# An antibody Fv against an HPr domain-containing protein

The target is an HPr domain-containing protein from Eubacteriales: MYSTTIYIPDLATAKRFVEVAEKYPDITMSIKSDNLEIDPHSIMGVLSLDLNKRLTLETSDMVTDEFKKDLTPFMADPEA

The starting Fv, numbered sequentially along each chain: VH: EVQLVESGGGLVQPGGSLRLSCAASGFTSSNYAFHWVRQAPGKGLEWVAYINAGLSLTDYADSVKGRFTISADTSKNTAYLQMNSLRAEDTAVYYCSRVRLGRGGSVGFAYWGQGTLVTVSS VL: DIQMTQSPSSLSASVGDRVTITCRASQAIRTRLAWYQQKPGKAPKLLIYAASNLQSGVPSRFSGSGSGTDFTLTISSLQPEDFATYYCQSENLWGTFGQGTKVEIK

Modelled complex:
């Protein structure tokens, strides 16, 4: 299992994030916020979360370095 | 007992304005989005607008951009749709809706109000 | 930009019939699909989410199946209250509803 913190501060970032998730259809992943868990392939679900908070991306399996690299743009705290 | 209650519909002339309200009750604080979905008489469903109340993040269908403005008052758990420069093709029942958020994946629009009718006619 | 195409646009059926409605997505969406029922003068009602999961309070005669691009809503034994219009929807905000399938009494 892989887990990381991500931030989705605007619509453009949400669209890019969903595009990344769609590149990896064989990776089972979820976004957690508080006690909620949603499918990151659904932009409607992602956009309903508390987007002021850090979000947790989890996968059920090990991930490649390519996948981790594609996530890099979403890992920086926009307020840091 | 979750509820969404729309209000503010009515008859208006082309070029006029209306403000719709969607009062939400019984929801947990975990769902930050409101949607407006409309349905013209005898037609299918059309998504209109979205707001994430946490960031005041919004998006609109191309057919309404520049004319409609969605907003929210988190203290009242209420969303609004300000509709300006109304056209005959905006005639529809307007529904407020929210997605279901929960364990186990994809979500749909699980929560709908009763709808409020907007008629744009001379 | 995912387009959803339903078939048929309308159908006539009798109480007790097995009814099947299909929905095709313009690109693969895995199981990210919802089905709605709408009766005249009422708001849509969510029936199925994630292609096959029955929403709470929905009768078990409704079922959903499919993944990828081809999806099916089945009503195993049509009841009088099931005469309605049915919509599929992808979990995409832009252009996500199908055009609807009207189920009418024969």
């Amino acid at each position: 299992m892989y887990s990381t913190t991500i931030y989705i501060p605007d619509l453009a970032t949400a669209k890019r994030f969903v595009e990344v998730a769609e590149k990896y259809p064989d990776i089972t992943m979820s976004i957690k916020s508080d006690n909620l868990e949603i499918d990151p392939h659904s932009i409607m679900g992602v956009l309903s979360l508390d987007l002021n908070k850090r979000l947790t991306l989890e996968t059920s399996d090990m991930v490649t370095d390519e996948f981790k690299k594609d996530l890099t743009p979403f890992m920086a705290d926009p307020e840091a | 007992e979750v509820q969404l209650v729309e209000s503010g519909g009515g008859l208006v002339q082309p070029g006029g304005s209306l403000r719709l309200s969607c009062a939400a009750s019984g929801f947990t604080s975990s769902n930050y989005a409101f949607h407006w979905v409309r349905q013209a008489p005898g037609k299918g469903l059309e998504w209109v607008a979205y707001i994430n109340a946490g960031l005041s993040l919004t998006d609109y269908a191309d057919s309404v951009k520049g004319r409609f403005t969605i907003s929210a008052d988190t203290s009242k758990n209420t969303a609004y749709l300000q509709m300006n420069s109304l056209r005959a093709e905006d005639t529809a029942v307007y529904y407020c809706s929210r997605v279901r958020l929960g364990r186990g994946g994809s979500v749909g629009f699980a929560y709908w109000g009763q709808g409020t009718l907007v008629t744009v006619s001379s | 930009d995912i387009q959803m195409t339903q078939s048929p646009s309308s159908l006539s059926a009798s109480v007790g019939d097995r009814v099947t409605i299909t929905c095709r997505a313009s690109q693969a969406i895995r199981t990210r699909l919802a089905w709605y029922q709408q009766k005249p003068g009422k708001a849509p009602k969510l029936l199925i989410y994630a292609a096959s999961n029955l929403q709470s309070g929905v009768p078990s005669r409704f079922s959903g199946s499919g993944s990828g691009t081809d999806f099916t809503l089945t009503i195993s034994s049509l009841q009088p209250e099931d005469f309605a219009t049915y919509y599929c929807q992808s979990e995409n905000l832009w252009g996500t509803f199908g055009q609807g399938t009207k189920v009418e009494i024969k």

All structures and binding effects here are computed predictions, and none has been measured.

## The VH loops and CDR-L3

Q: Trial 1 is VH Leu55Gln/VH Gly108Phe/VL Leu93Gly. VH Leu55 rests against target Pro9, Leu51 and Asn52, VH Gly108 has no lasting contact, and VL Leu93 meets target Leu47. What happens?

A: Computed binding goes up, and this design becomes the incumbent. The Fv shifts, and VH Gln55 hydrogen-bonds to the target backbone at Leu49 and Leu51. The VL Gly93 backbone bonds with target Ser42 and the backbone of His41 and Ile43, while VH Phe108 finds no steady partner. VH Asp59 gains a salt bridge to target Lys15, though VH Tyr32 loses its contacts. Closer backbone pairing may explain the gain, but no substitution is isolated.

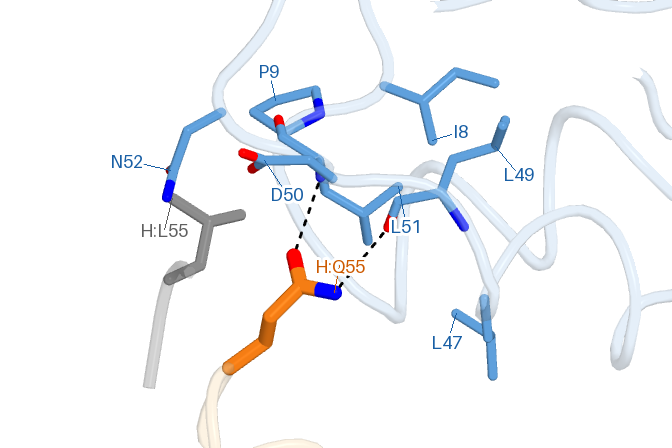
VH Leu55Gln near target Pro9, Leu49, Leu51 and Asn52, with the old side chain gray, the new one orange and target residues blue. In every panel, a dashed line is a polar contact in that particular model; some don't hold up in repeat predictions, and the text doesn't count them.

Q: Trial 2 is VL Gly93Ala in CDR-L3, where the glycine backbone bonds to target His41, Ser42 and Ile43. What does a methyl group do?

A: Predicted affinity decreases sharply. Alanine loses those bonds and only grazes target Ile43 and Met44. Even a small side chain seems to obstruct the close approach or backbone shape that glycine allows.

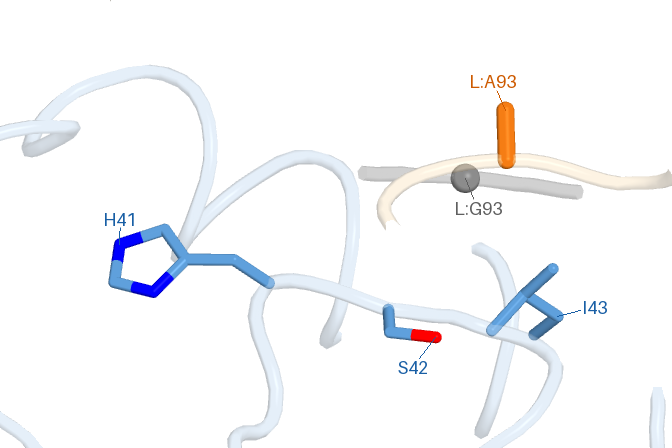
VL Gly93Ala beside target His41, Ser42 and Ile43.

Q: Trial 3 is VH Ala33Ile/VL Asn92Ser. The CDR-H1 alanine has no steady contact, and the CDR-L3 asparagine brushes target His41 and Ser42. How does the pair fare?

A: It scores above the incumbent and replaces it. VH Ile33 reaches target Ser48, while VL Ser92 keeps the same faint contacts. The added packing is a plausible cause, though neither substitution is tested alone.

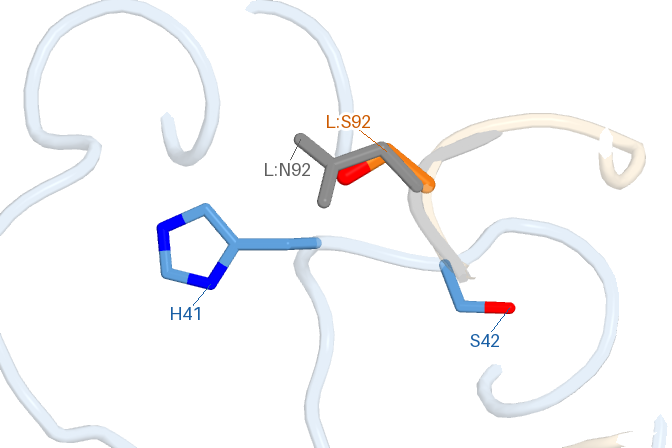
VL Asn92Ser beside target His41 and Ser42.

Q: Trial 4 is VH Leu57Glu/Asp59Gln in CDR-H2. The leucine skims target Leu47 and Leu51, and the aspartate touches target Leu11 and forms a salt bridge with Lys15. What follows?

A: The design is far less likely to bind, by the model. Both new residues contact target Leu11, and VH Gln59 replaces the salt bridge with a hydrogen bond. Losing that charge pair while placing glutamate against a nonpolar side chain may account for the drop.

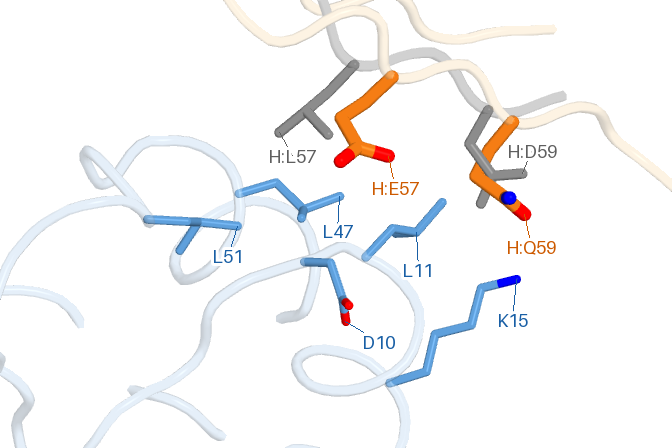
VH Leu57Glu/Asp59Gln near target Leu11, Lys15, Leu47 and Leu51.

Q: Trial 5 is VH Arg100Gly, at a CDR-H3 position with no stable target contact. What is the effect?

A: Predicted affinity increases, making this the incumbent. Glycine has no stable contact either, but VH Val107 now meets target Ile38 and Ser42, and framework VH Trp47 meets target Met44. The benefit is probably indirect, with glycine letting the loop settle differently.

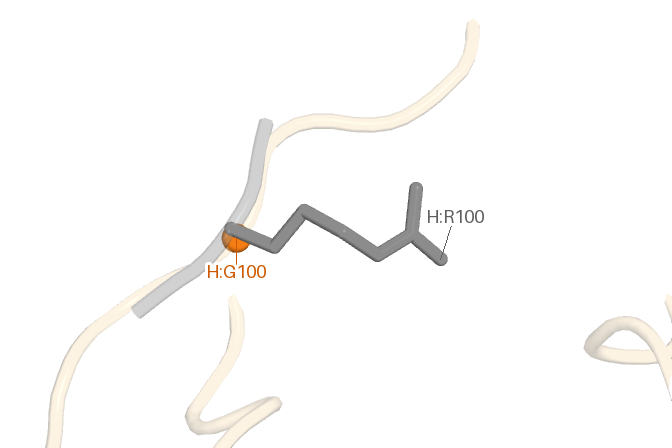
VH Arg100Gly, with no target residue near enough to draw.

## Around target Ile43 and Leu47

Q: Trial 6 is VL Gly93Asp. In the incumbent, the glycine backbone bonds to target Glu22 and the backbone of His41 and Ile43. How does aspartate compare?

A: It is expected to hurt. Only a light touch on target Ile43 remains, and VH His35 and Trp47 lose their packing with target Met44. As with alanine, a side chain apparently disrupts the backbone pairing.

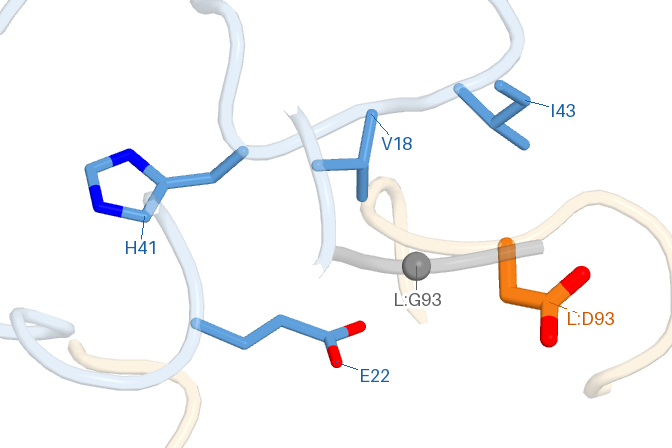
VL Gly93Asp near target Val18, Glu22, His41 and Ile43.

Q: Trial 7 is VH Tyr50Leu in CDR-H2. The tyrosine lies against target Leu47 and hydrogen-bonds to its backbone. What changes?

A: Computed binding holds about level, and the incumbent stays. Leucine keeps the packing, and VH Asn52 takes up a bond to the same backbone, which may compensate for the missing hydroxyl.

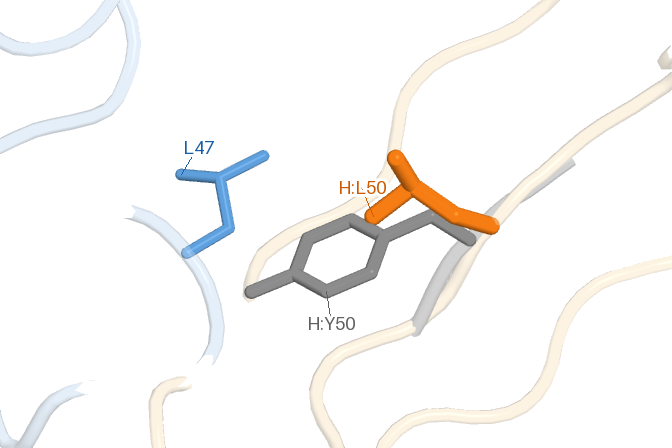
VH Tyr50Leu beside target Leu47.

Q: Trial 8 is VL Gly93Leu, restoring the starting residue where glycine bonds to target Glu22, His41 and Ile43. What results?

A: The design scores far below the incumbent. Leucine loses those bonds and scarcely reaches target Ile43. This isolated reversal suggests that glycine contributes to the gain in trial 1.

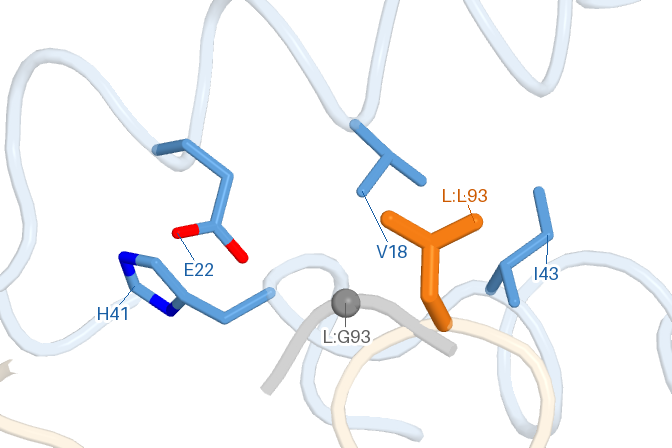
VL Gly93Leu near target Val18, Glu22, His41 and Ile43.

Q: Trial 9 is VH Tyr50Val. How does valine compare with the tyrosine that packs against and bonds to target Leu47?

A: Predicted affinity is about unchanged, so the incumbent keeps tyrosine. Valine makes only slight contact, but VH Asn52 again bonds to the target Leu47 backbone. The aromatic ring appears dispensable.

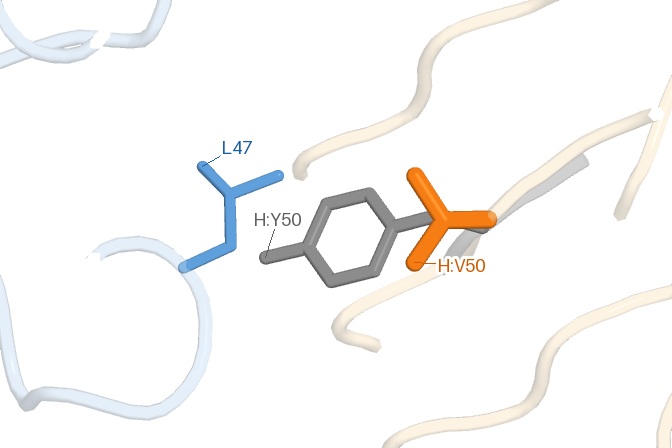
VH Tyr50Val beside target Leu47.

## CDR-H3, CDR-L1 and the target strand

Q: Trial 10 is VH Gly105Asn in CDR-H3, where glycine pairs backbone to backbone with target Asp39. What does asparagine do?

A: Computed binding goes down steeply. Asparagine bonds to target Glu37 and lies along Glu37, Ile38 and Asp39, but the backbone bond disappears and VH Val107 leaves target Ile38. The side chain probably disturbs the loop's fit despite its new contacts.

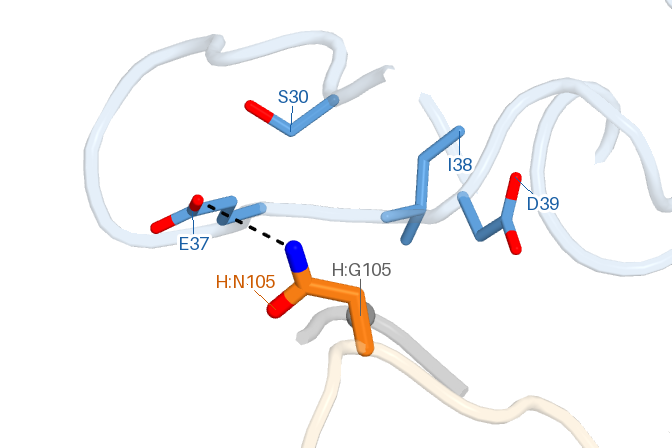
VH Gly105Asn near target Glu37, Ile38 and Asp39.

Q: Trial 11 is VH Leu101Phe/Gly105Asp. The leucine sits on target Leu36 and Ile38, and the glycine bonds to target Asp39. How do they fare?

A: By the model, the design is less likely to bind. VH Phe101 keeps its partners and adds target Ser48. VH Asp105 retains the backbone bond and bonds to target Ser30, but presses close to the like-charged target Glu37. Repulsion may add to the cost of replacing glycine, though phenylalanine's share is unknown.

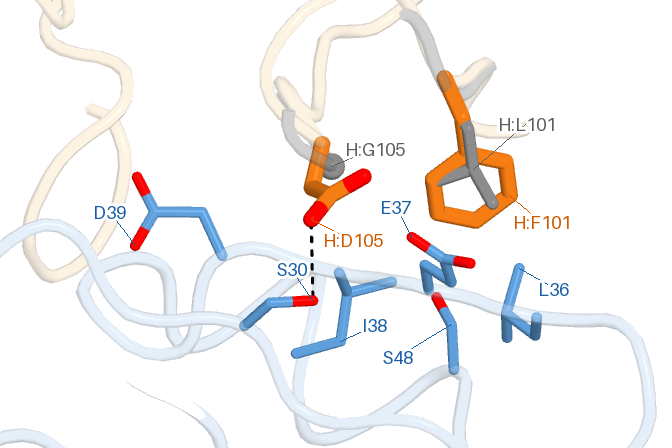
VH Leu101Phe/Gly105Asp near target Ser30, Leu36 to Asp39, and Ser48.

Q: Trial 12 is VH Val99Leu/VH Leu101Asn/VL Ser92Asn. The valine grazes target Met44 and Ser48, VH Leu101 covers target Leu36 and Ile38, and the serine brushes target Glu22 and His41. What is the net effect?

A: The design scores about level with the incumbent, which stays. VH Leu99 settles against target Met44, VH Asn101 bonds to the target Glu37 backbone, and VL Asn92 remains peripheral. These contacts may offset packing lost at VH positions 47, 101 and 107.

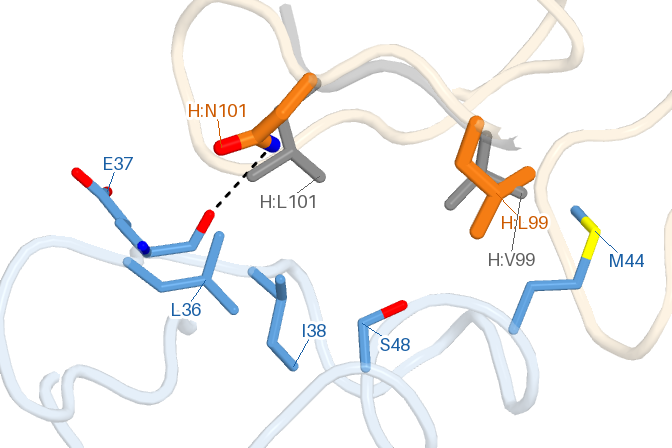
VH Val99Leu/Leu101Asn near target Leu36, Glu37, Ile38 and Met44.

Q: Trial 13 is VH Val107Ile/VL Arg30His/VL Gly93Pro. The valine contacts target Ile38, Ser42, Met44 and Gly45. The CDR-L1 arginine touches target Asp26 and bonds to Thr28, and the glycine bonds to target Glu22, His41 and Ile43. What happens?

A: Predicted affinity decreases. Isoleucine loses target Ser42, and histidine only skims target Pro25 and Asp26. Proline rests against target Glu22 but keeps only the bond to Ile43, consistent with its lack of a backbone NH. Any of these losses could contribute.

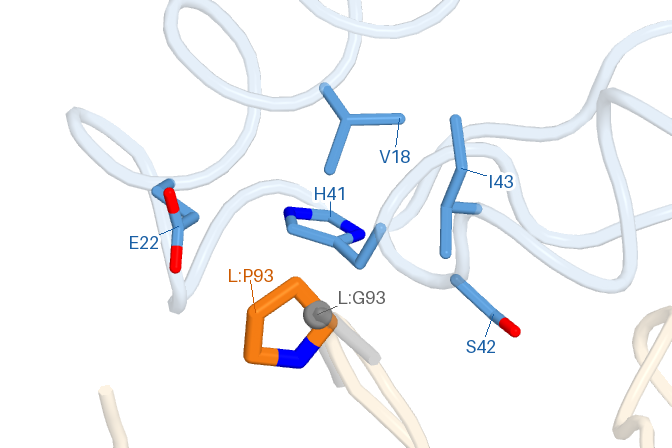
VL Gly93Pro near target Glu22, His41, Ser42 and Ile43.

Q: Trial 14 is VH Leu101Phe/VH Gly105His/VL Arg32Lys. The leucine meets target Leu36 and Ile38, and the glycine bonds to target Asp39. The CDR-L1 arginine forms a salt bridge with that aspartate and bonds to target His41 and the backbone of Pro25 and Ile27. What follows?

A: The combination is expected to hurt badly. Phenylalanine adds target Ser48, and histidine keeps the backbone bond while bonding to target Glu37. Lysine preserves the salt bridge but loses arginine's other bonds. That loss and the bulk at VH position 105 are both plausible causes.

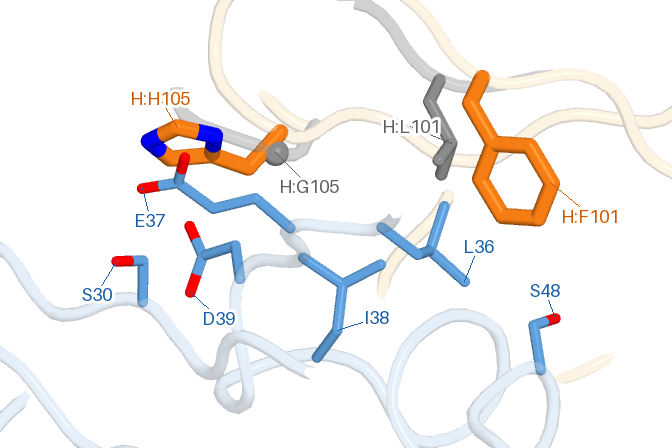
VH Leu101Phe/Gly105His near target Ser30, Leu36 to Asp39, and Ser48.

Q: Trial 15 is VH Gly105Asn/Phe109Asn. The glycine bonds to target Asp39, and the phenylalanine leans on target Met44. How does this compare with the incumbent?

A: It scores below it. VH Asn105 again trades the backbone bond for contacts around target Glu37, and VH Asn109 hardly reaches target Met44. A disturbed loop is again likely. The contacts do not clearly explain why the drop is smaller than in trial 10.

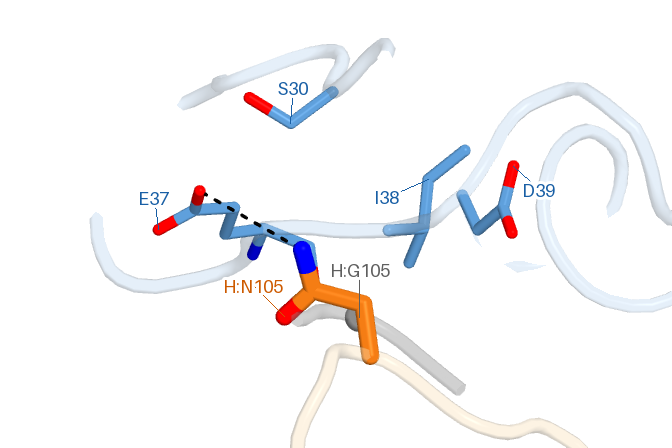
VH Gly105Asn near target Ser30, Glu37, Ile38 and Asp39.

Q: Trial 16 is VH Leu101Arg/VL Arg32Tyr. VH Leu101 covers target Leu36 and Ile38, while VL Arg32 links target Pro25, Ile27, Asp39 and His41. What results?

A: Computed binding goes down a long way. VH Arg101 bonds to target Ser48 but leaves Ile38. VL Tyr32 bonds to target Asp39 and touches His41, without the salt bridge or backbone bonds. Since trial 12 tolerates a polar residue at VH position 101, losing VL Arg32 is the likelier cause, though it is not isolated.

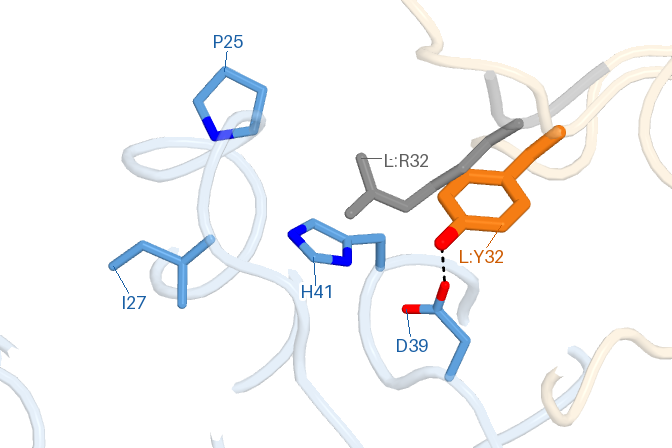
VL Arg32Tyr near target Pro25, Ile27, Asp39 and His41.

## The whole interface

The best design is the incumbent from trial 5, carrying VH Ala33Ile/Leu55Gln/Arg100Gly/Gly108Phe and VL Asn92Ser/Leu93Gly. It scores far above the start, and its interface is confidently predicted.

Its sequence: VH: EVQLVESGGGLVQPGGSLRLSCAASGFTSSNYIFHWVRQAPGKGLEWVAYINAGQSLTDYADSVKGRFTISADTSKNTAYLQMNSLRAEDTAVYYCSRVGLGRGGSVFFAYWGQGTLVTVSS VL: DIQMTQSPSSLSASVGDRVTITCRASQAIRTRLAWYQQKPGKAPKLLIYAASNLQSGVPSRFSGSGSGTDFTLTISSLQPEDFATYYCQSESGWGTFGQGTKVEIK

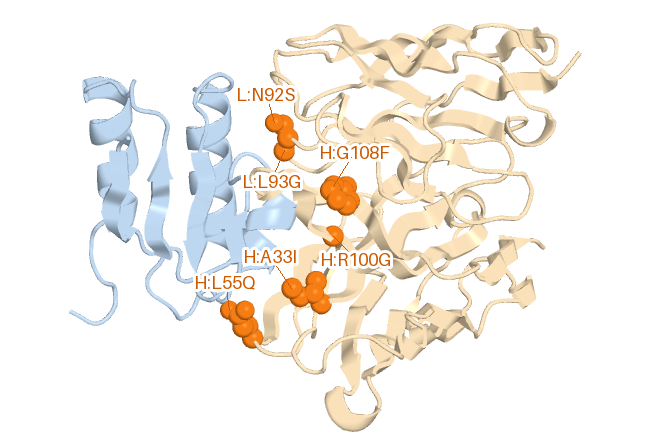
The final complex, with the target pale blue, the binder pale orange and side chains that differ from the start as orange spheres.

The predictions most clearly favor glycine where the binder pairs with the target backbone: VL Gly93 at target His41 and Ile43, and VH Gly105 at target Asp39. Every design replacing either scores lower, even when it adds contacts. Glycine is also favored over arginine at VH position 100, probably for loop shape.

They also appear to favor complementary charges, with VL Arg32 at target Asp39 and VH Asp59 at target Lys15, although that evidence comes from combined substitutions. In the best model, VH Gln55 bonds to the target backbone, nonpolar VH Leu101 and Val107 cover target Ile38, and the rings of VH His35, Trp47 and Phe109 gather around target Met44. VH position 50 accepts tyrosine, leucine or valine. The changes to avoid, by the model, are side chains on the backbone-pairing glycines and, less certainly, broken salt bridges or an acid beside target Glu37.